User: The target is a PD(D/E)XK endonuclease domain-containing protein from Terriglobales, possibly just one domain: MAPMKNQGLSTAVKSTGIKDRGHQTQWAAQFAVASELCKRGYEVAFTSGHTTPVADLMVVSPIAKKMFLVDVKGLYRKNPWLINRKLQREDLYYVLAYVPQNEPNQFFIMTQQQTMQLIQDNLNKRSKADDYRVTGFAFNVASPYSVSPYGEWKTLPK

The starting design is an 86-residue minibinder: SKEEIEKMNDKMSDEEQFDYVDDKFPKVYKELKKLKDDKELFEKVKEELKEKLFEGMPFIDGDNFDFLKKEFKKMVDRIRYGEENQ

Predicted starting complex, target first:
């Protein structure tokens, strides 16, 4: 987002509460994900400053040089992953990043299709007829997509 | 107090946190939709419901808080400008 998220820089700096850490958590998550991608040979560009960014990161794979997009969802605490359903894109991936202050980071890597399927499964399991639904899933639903801190991120293009 | 809120947040499971959001947002949508044709009352009730909705979410991390603020705006826009917005 091109404009500042807060009403003013001084206002954002004055607050240290958990709710006030939202933009810090997002930065921490994006930097952590970008760092892990760079370690694995990926070329990474941030999309900050674009008027209508599709994703947080633009990435080029290290071997095939395939260009793809990464959307980063950052959590400071083990809260639900809240993610909108979007039109299908085969070049878009989600990296869910748990970035706590006092524990190692955890990452969960999913294709857009996998993410949309988990969202749909969660909606189906909860069986509500409401006209408006918030989409996502509980924190631990992402567990099957966890990646090793030292391993290949196999879901991503090579 | 923030300390009491954080203790409450620490006691809720992943599913309970999601259940709260999944219960409250649709209810707010339904209430606001009923007021679609009364612009003055809509705006007044909208502000009251927004305040209550977010005050009741002590468990929300910053990223989720920003997400839900955007969702609330989308909800309001959908009602005011029609479902043709999406």
């Amino acid at each position: 987002m091109a404009p500042m998220k807060n009403q003013g820089l001084s206002t954002a700096v004055k607050s240290t509460g958990i709710k006030d850490r939202g933009h810090q958590t997002q930065w921490a998550a994006q930097f952590a994900v970008a760092s892990e991608l760079c370690k694995r040979g990926y070329e990474v560009a941030f999309t900050s400053g674009h008027t209508t960014p599709v994703a947080d990161l633009m990435v080029v794979s290290p071997i095939a040089k395939k260009m793809f997009l990464v959307d980063v969802k950052g959590l400071y605490r083990k809260n639900p992953w809240l993610i909108n359903r979007k039109l299908q894109r085969e070049d878009l991936y989600y990296v869910l990043a748990y970035v706590p202050q006092n524990e190692p980071n955890q990452f969960f890597i999913m294709t857009q299709q996998q993410t949309m399927q988990l969202i749909q499964d969660n909606l189906n399991k909860r069986s509500k007829a409401d006209d408006y639904r918030v989409t996502g899933f509980a924190f631990n639903v992402a567990s099957p997509y966890s990646v090793s801190p030292y391993g290949e991120w196999k879901t991503l293009p090579k | 107090s923030k300390e009491e809120i954080e203790k409450m947040n620490d006691k809720m499971s992943d599913e309970e946190q999601f259940d709260y959001v999944d219960d409250k947002f649709p209810k707010v949508y339904k209430e606001l939709k009923k007021l679609k044709d009364d612009k003055e009352l809509f705006e007044k009730v909208k502000e009251e419901l927004k305040e209550k909705l977010f005050e009741g979410m002590p468990f929300i991390d910053g990223d989720n808080f920003d997400f839900l603020k955007k969702e609330f705006k989308k909800m309001v826009d959908r009602i005011r400008y029609g479902e043709e917005n999406q």

How does it sit?

Advisor: Every structure and outcome here is a computed prediction, not a laboratory measurement. On binder helix 2, F18 nestles among target P80, L82, R126 and T135 to F137, while E15, D19 and D22 pair with basic target residues. The binder's loop around D61 meets target L75 to N79, and helix 4 covers target L82 to N84 and Y132.

User: Binder I60 grazes target N79, and D61 hydrogen-bonds to the target backbone at Y76 and R77. Is I60L/D61E neutral for predicted binding?

Advisor: No, it is beneficial and becomes the template, the best design so far, on which trials build. L60 grazes target I18 and K19. E61 trades those bonds for packing against target I18, Y76 and R77. Its reach may help, but neither mutation is tested alone.

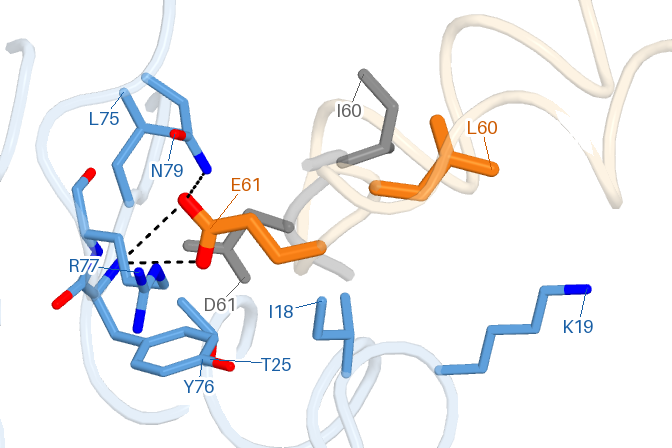
I60L/D61E near target I18, Y76 and R77, with old side chains gray, new ones orange and target residues blue. Each close-up shows one of several predicted models, with close polar atoms joined by dashes; a bond that most other predictions lack is treated as absent in the text.

User: D10 pairs with target R77, G62 skims G22 and T25, and F67 covers L82 to N84. Is D10E/G62Q/F67S expected to aid binding?

Advisor: No, it is strongly detrimental. No reliable pose emerges, so blaming the lost ring or loop flexibility is conjecture.

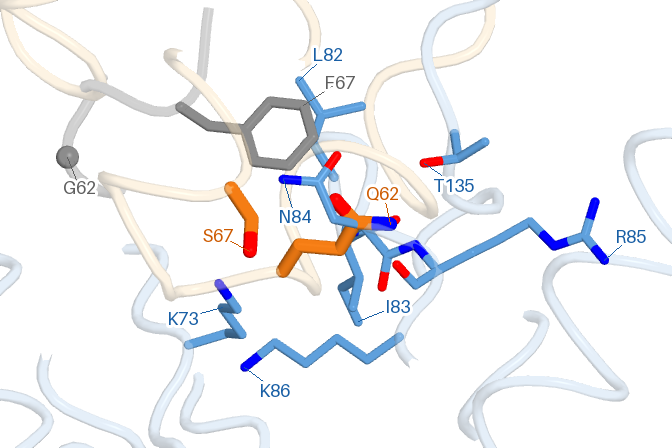
G62Q/F67S overlaid on the earlier pose, near target K73, L82 and N84.

User: P26 touches target D130, and M75 touches target Y132. Where does P26V/M75V stand in predicted binding?

Advisor: Ahead, making it the template. Both valines keep those partners, and binder F18 gains target V134 and F137. Removing proline may steady helix 2, though M75V could also contribute.

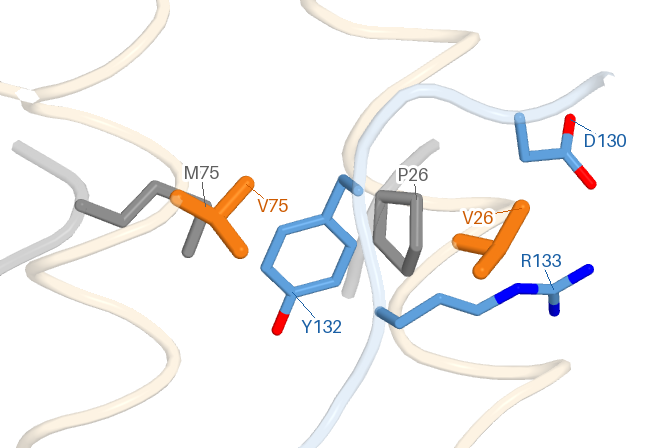
P26V/M75V near target D130 and Y132.

User: F59 rests against target N79 and P80, while L60 lacks a steady partner. Evaluate F59Q/L60G: better, worse or equivalent?

Advisor: A worse predicted binder. Q59 only brushes target N79, and G60 target T25. Losing the loop's aromatic packing is a plausible cost.

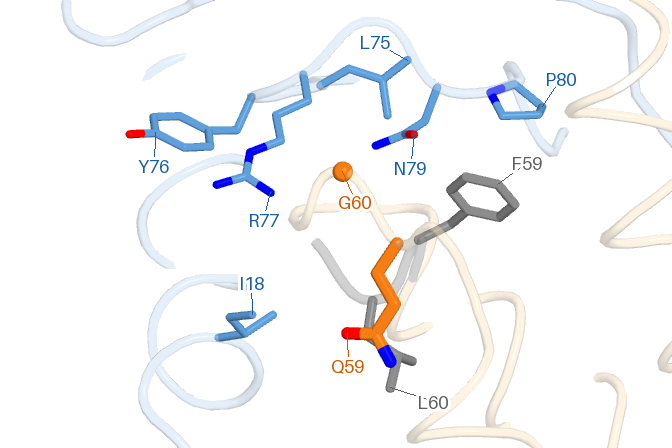
F59Q/L60G near target N79 and P80.

User: F18 fills the target pocket around P80, L82 and V134, and K30 pairs with target D130. Is F18N/K30D neutral?

Advisor: No, predicted binding falls sharply. N18 just hydrogen-bonds to target N122, and D30 has no lasting contact. An underfilled pocket probably matters, though a salt bridge goes too.

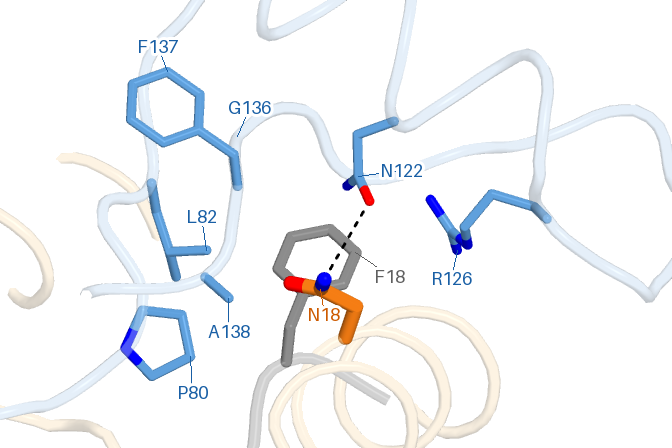
F18N amid target P80, L82 and N122.

User: F18 occupies that pocket, V21 touches target V134, and F59 meets target N79 and P80. Can F18W/V21M/F59Y count as beneficial?

Advisor: No, it is predicted to be far worse. All three keep their partners, with W18 adding target A138 and M21 target L82, but binder V26 and K30 lose target D130. Extra bulk may unseat the helix, though the contacts hardly explain so large a drop.

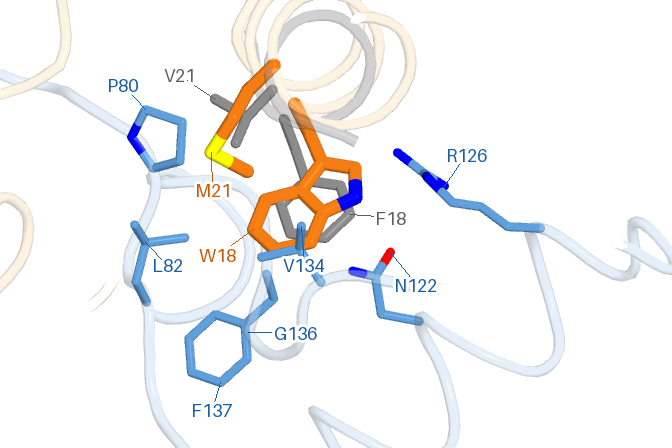
F18W/V21M amid target P80, L82 and V134.

User: D19 and D22 pair with target R126 and R133, and D66 hydrogen-bonds to target Q26. Where does D19K/D22E/D66N stand?

Advisor: Behind the template in predicted binding. E22 pairs with target R126, and N66 scarcely reaches Q26. The new lysine also lies beside R126, suggesting charge repulsion.

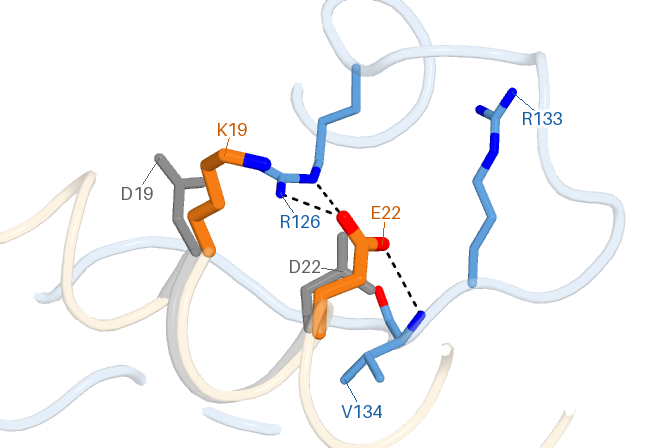
D19K/D22E near target R126 and R133.

User: V21 touches target V134, E61 hydrogen-bonds to target Y76, R77 and N79, and K74 to target N84. How does V21K/E61V/K74L rate?

Advisor: A far worse predicted binder, without a dependable pose. Putting charge against nonpolar V134 may hurt, as may removing polar groups.

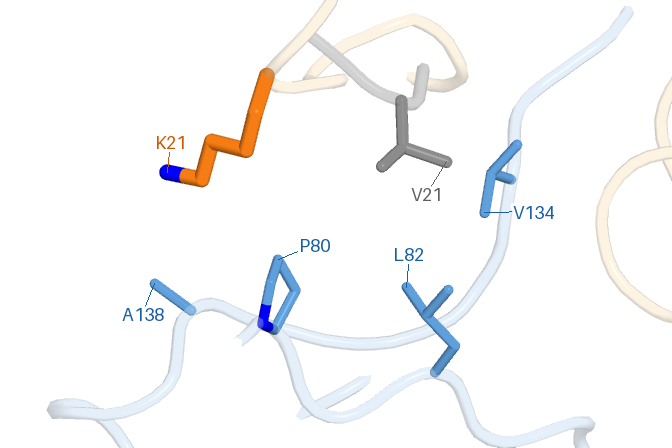
V21K overlaid on the earlier pose, near target L82 and V134.

User: N9 grazes target N79, Q17 touches target P80, and L60 has no steady partner. Is N9Y/Q17R/L60G neutral?

Advisor: No, predicted binding improves, and this becomes the template. Y9 hydrogen-bonds to target N79, R17 keeps P80 and bonds to the target's K78 backbone, and G60 skims target R77. The added bonds may explain it, since L60G also appears in a losing trial.

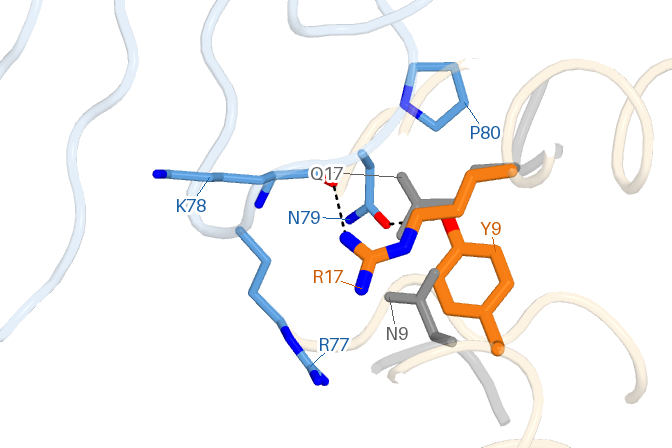
N9Y/Q17R near target K78, N79 and P80.

User: On helix 4, F65 touches target K19 and E71 hydrogen-bonds to target Y132. Is F65M/E71P expected to help?

Advisor: No, it is detrimental. The pose shifts, M65 loses steady contact, and P71 meets target L82 instead. Proline may distort the helix while removing the bond to Y132.

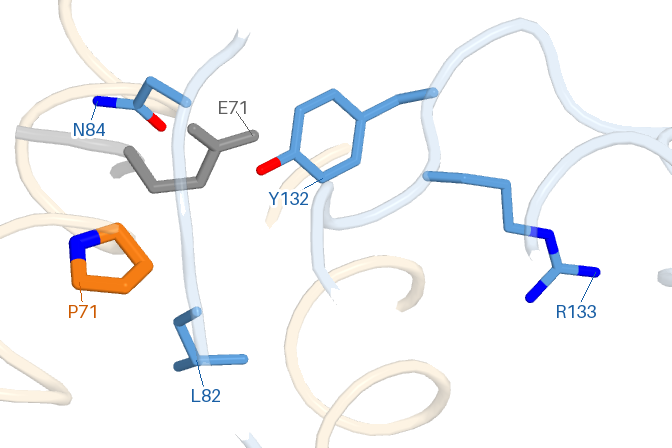
E71P near target L82 and Y132.

User: K30 pairs with target D130, and F67 covers target L82 to N84 and V134. Where does K30N/F67Y land?

Advisor: Level in predicted binding, so the template stays. Y67 keeps the packing and hydrogen-bonds to target T135, while N30 nearly loses D130. The effects may cancel, or both be small.

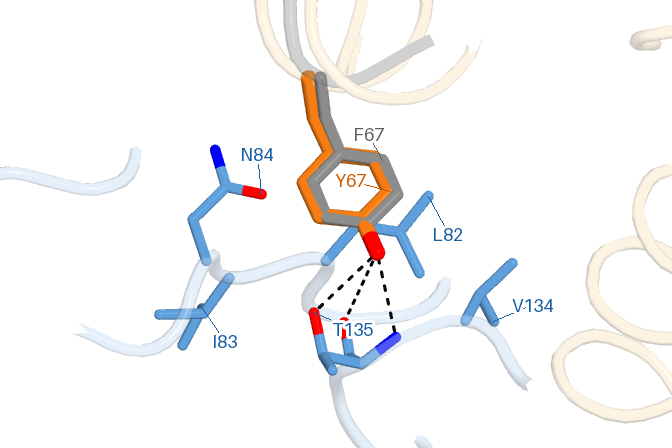
F67Y near target L82, N84 and T135.

User: F18 sits in its pocket, and N64 touches target L82 and bonds to the P80 backbone. Evaluate F18D/N64T.

Advisor: Predicted binding is far worse, with no trustworthy pose. A carboxylate probably suits the largely nonpolar pocket poorly, although N64T may share the blame.

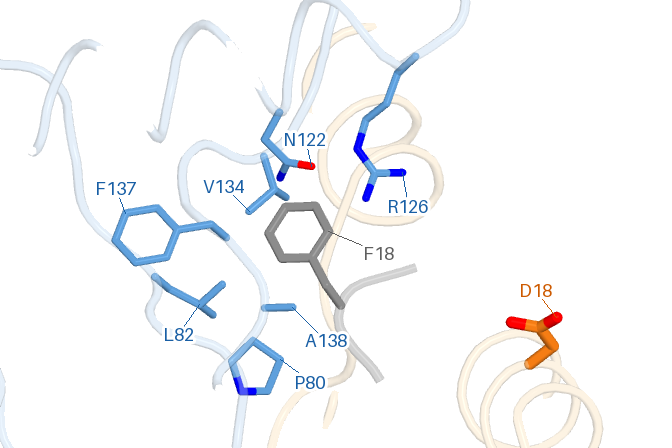
F18D overlaid on the earlier pose, amid target P80, L82 and F137.

User: N64 holds that backbone bond, and E71 bonds to target Y132. Is N64Q/E71A neutral?

Advisor: No, it weakens predicted binding. Q64 keeps its partners and adds target L75, but A71 hardly reaches Y132. The lost bond or the longer loop side chain could be responsible.

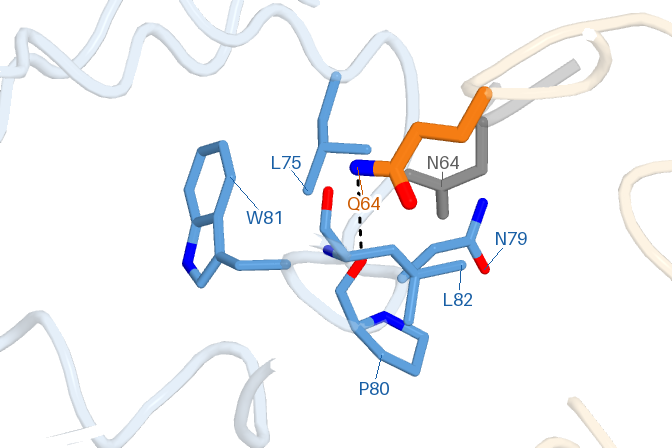
N64Q near target L75, P80 and L82.

User: D19 pairs with target R126, D22 with both R126 and R133, and F67 covers the target's L82 strand. Is D19Q/D22Y/F67M beneficial?

Advisor: No, modelled binding suffers. Q19 hydrogen-bonds to R126 and Y22 lies against both arginines, without salt bridges. M67 touches only target L75 and L82. Reduced charge pairing and strand coverage may both count.

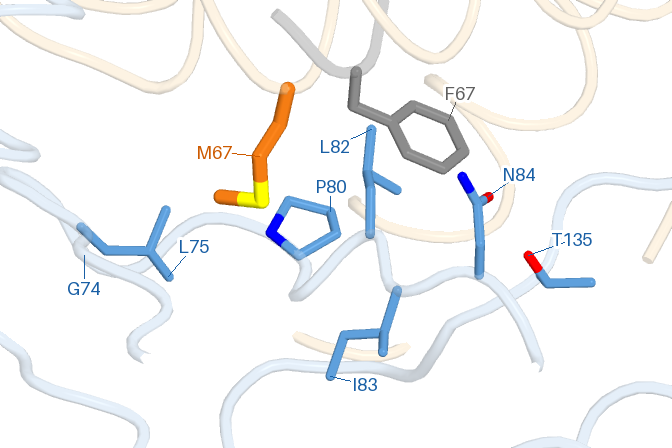
F67M near target L75, L82 and N84.

User: R17 and N64 bond to the target backbone at K78 and P80, and E61 now pairs with target R21. Where does R17Q/E61D/N64Q stand?

Advisor: Behind, by prediction. Q17 keeps only target P80, D61 meets target L75, Y76 and N79, and Q64 retains its bond. The shorter side chains at 17 and 61 lose K78 and R21, which may contribute.

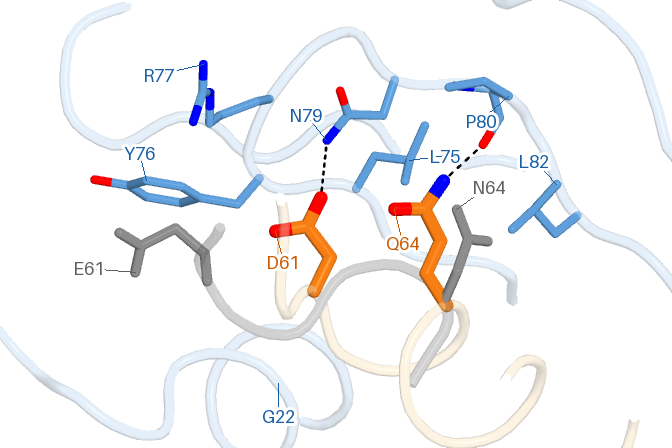
E61D/N64Q near target L75, Y76 and N79, with the old binder overlaid on the new pose.

User: D22 bridges target R126 and R133, and Y29 lies against target D131 and Y132. Is D22M/Y29W better, worse or equivalent?

Advisor: Equivalent in predicted binding, and not carried forward. M22 touches target V134, and W29 target D130 and Y132. New packing may offset the lost salt bridges.

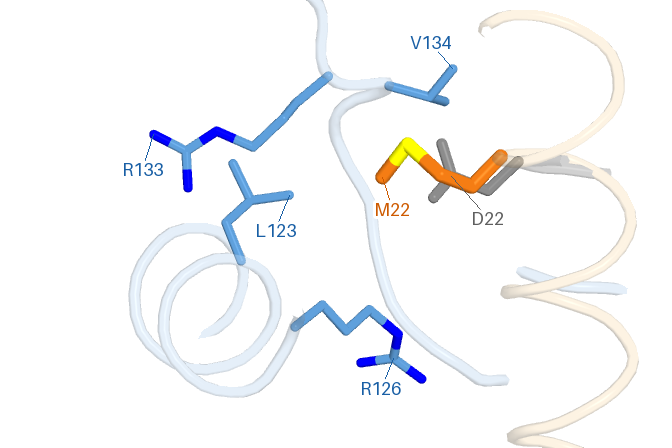
D22M near target R126, R133 and V134.

User: G60 skims target R77, while E61 contacts target R21, T25 and Y76. Is G60Y/E61H neutral for predicted binding?

Advisor: Yes, so the template stands. Y60 leans on R77, and H61 keeps T25 and Y76. The salt bridge to R21 seems dispensable, or compensated.

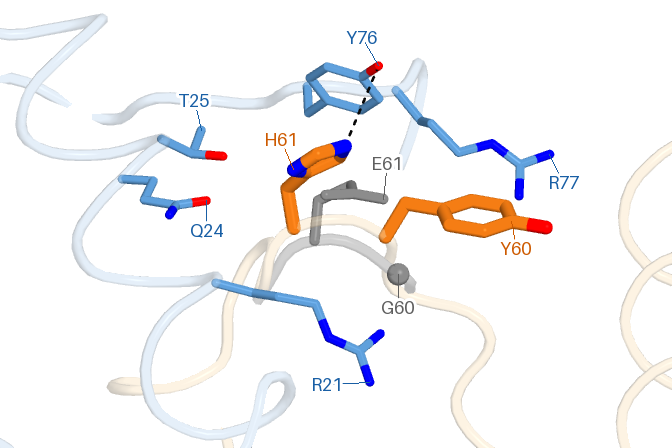
G60Y/E61H near target R21, Y76 and R77.

User: E15 pairs with target K125 and R126, and F25 rests on target Y132 and V134. Can E15L/F25E be considered beneficial?

Advisor: No, it is predicted to be highly detrimental, and no pose is credible. Swapping charged and nonpolar character probably mismatches both sites.

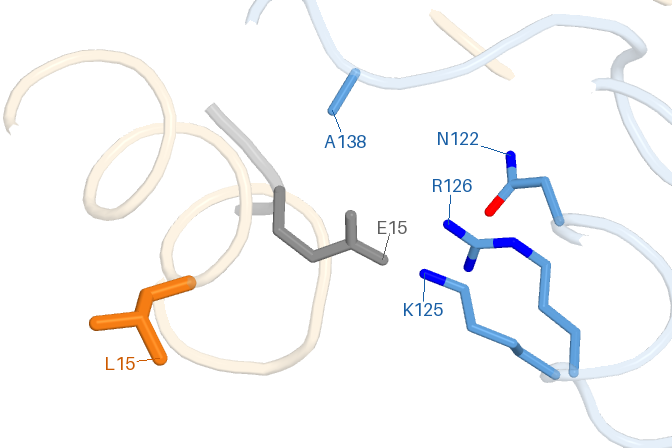
E15L overlaid on the earlier pose, near target K125 and R126.

User: Which design is best overall?

Advisor: The one carrying N9Y/Q17R/P26V/I60G/D61E/M75V, confidently modelled and predicted to bind far better than the start: SKEEIEKMYDKMSDEERFDYVDDKFVKVYKELKKLKDDKELFEKVKEELKEKLFEGMPFGEGDNFDFLKKEFKKVVDRIRYGEENQ

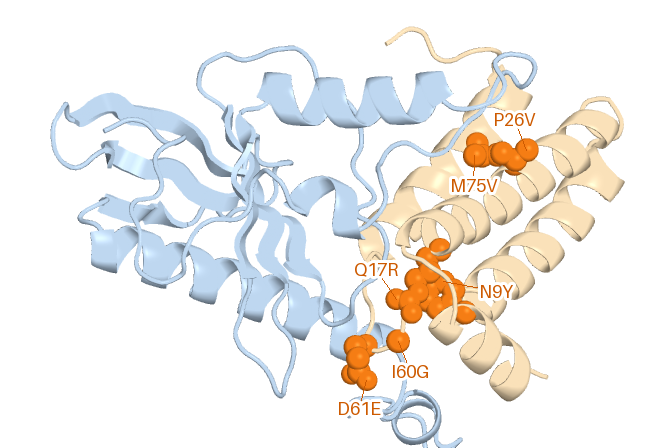
The final complex, target pale blue and binder pale orange, with mutated side chains as orange spheres.

User: What does this target want from a binder?

Advisor: Mutations come in groups, so individual preferences are inferred. The predictions favor phenylalanine at binder 18 in the target's P80 and L82 pocket, flanked by small, nonpolar V21 and aromatic F25. They favor acids at binder 15 and 19 facing target R126, phenylalanine at 59, and phenylalanine or tyrosine at 67 over the target strand. Hydrogen bonds from binder Y9, R17, N64 and E71, with valines at 26 and 75, round out the preferred interface.

Binder positions 22, 29, 30, 60 and 61 tolerate some variety. The predictions argue against polar or bulkier residues at 18, charge at 21 or 25, lysine beside target R126, and proline within the contacting helices.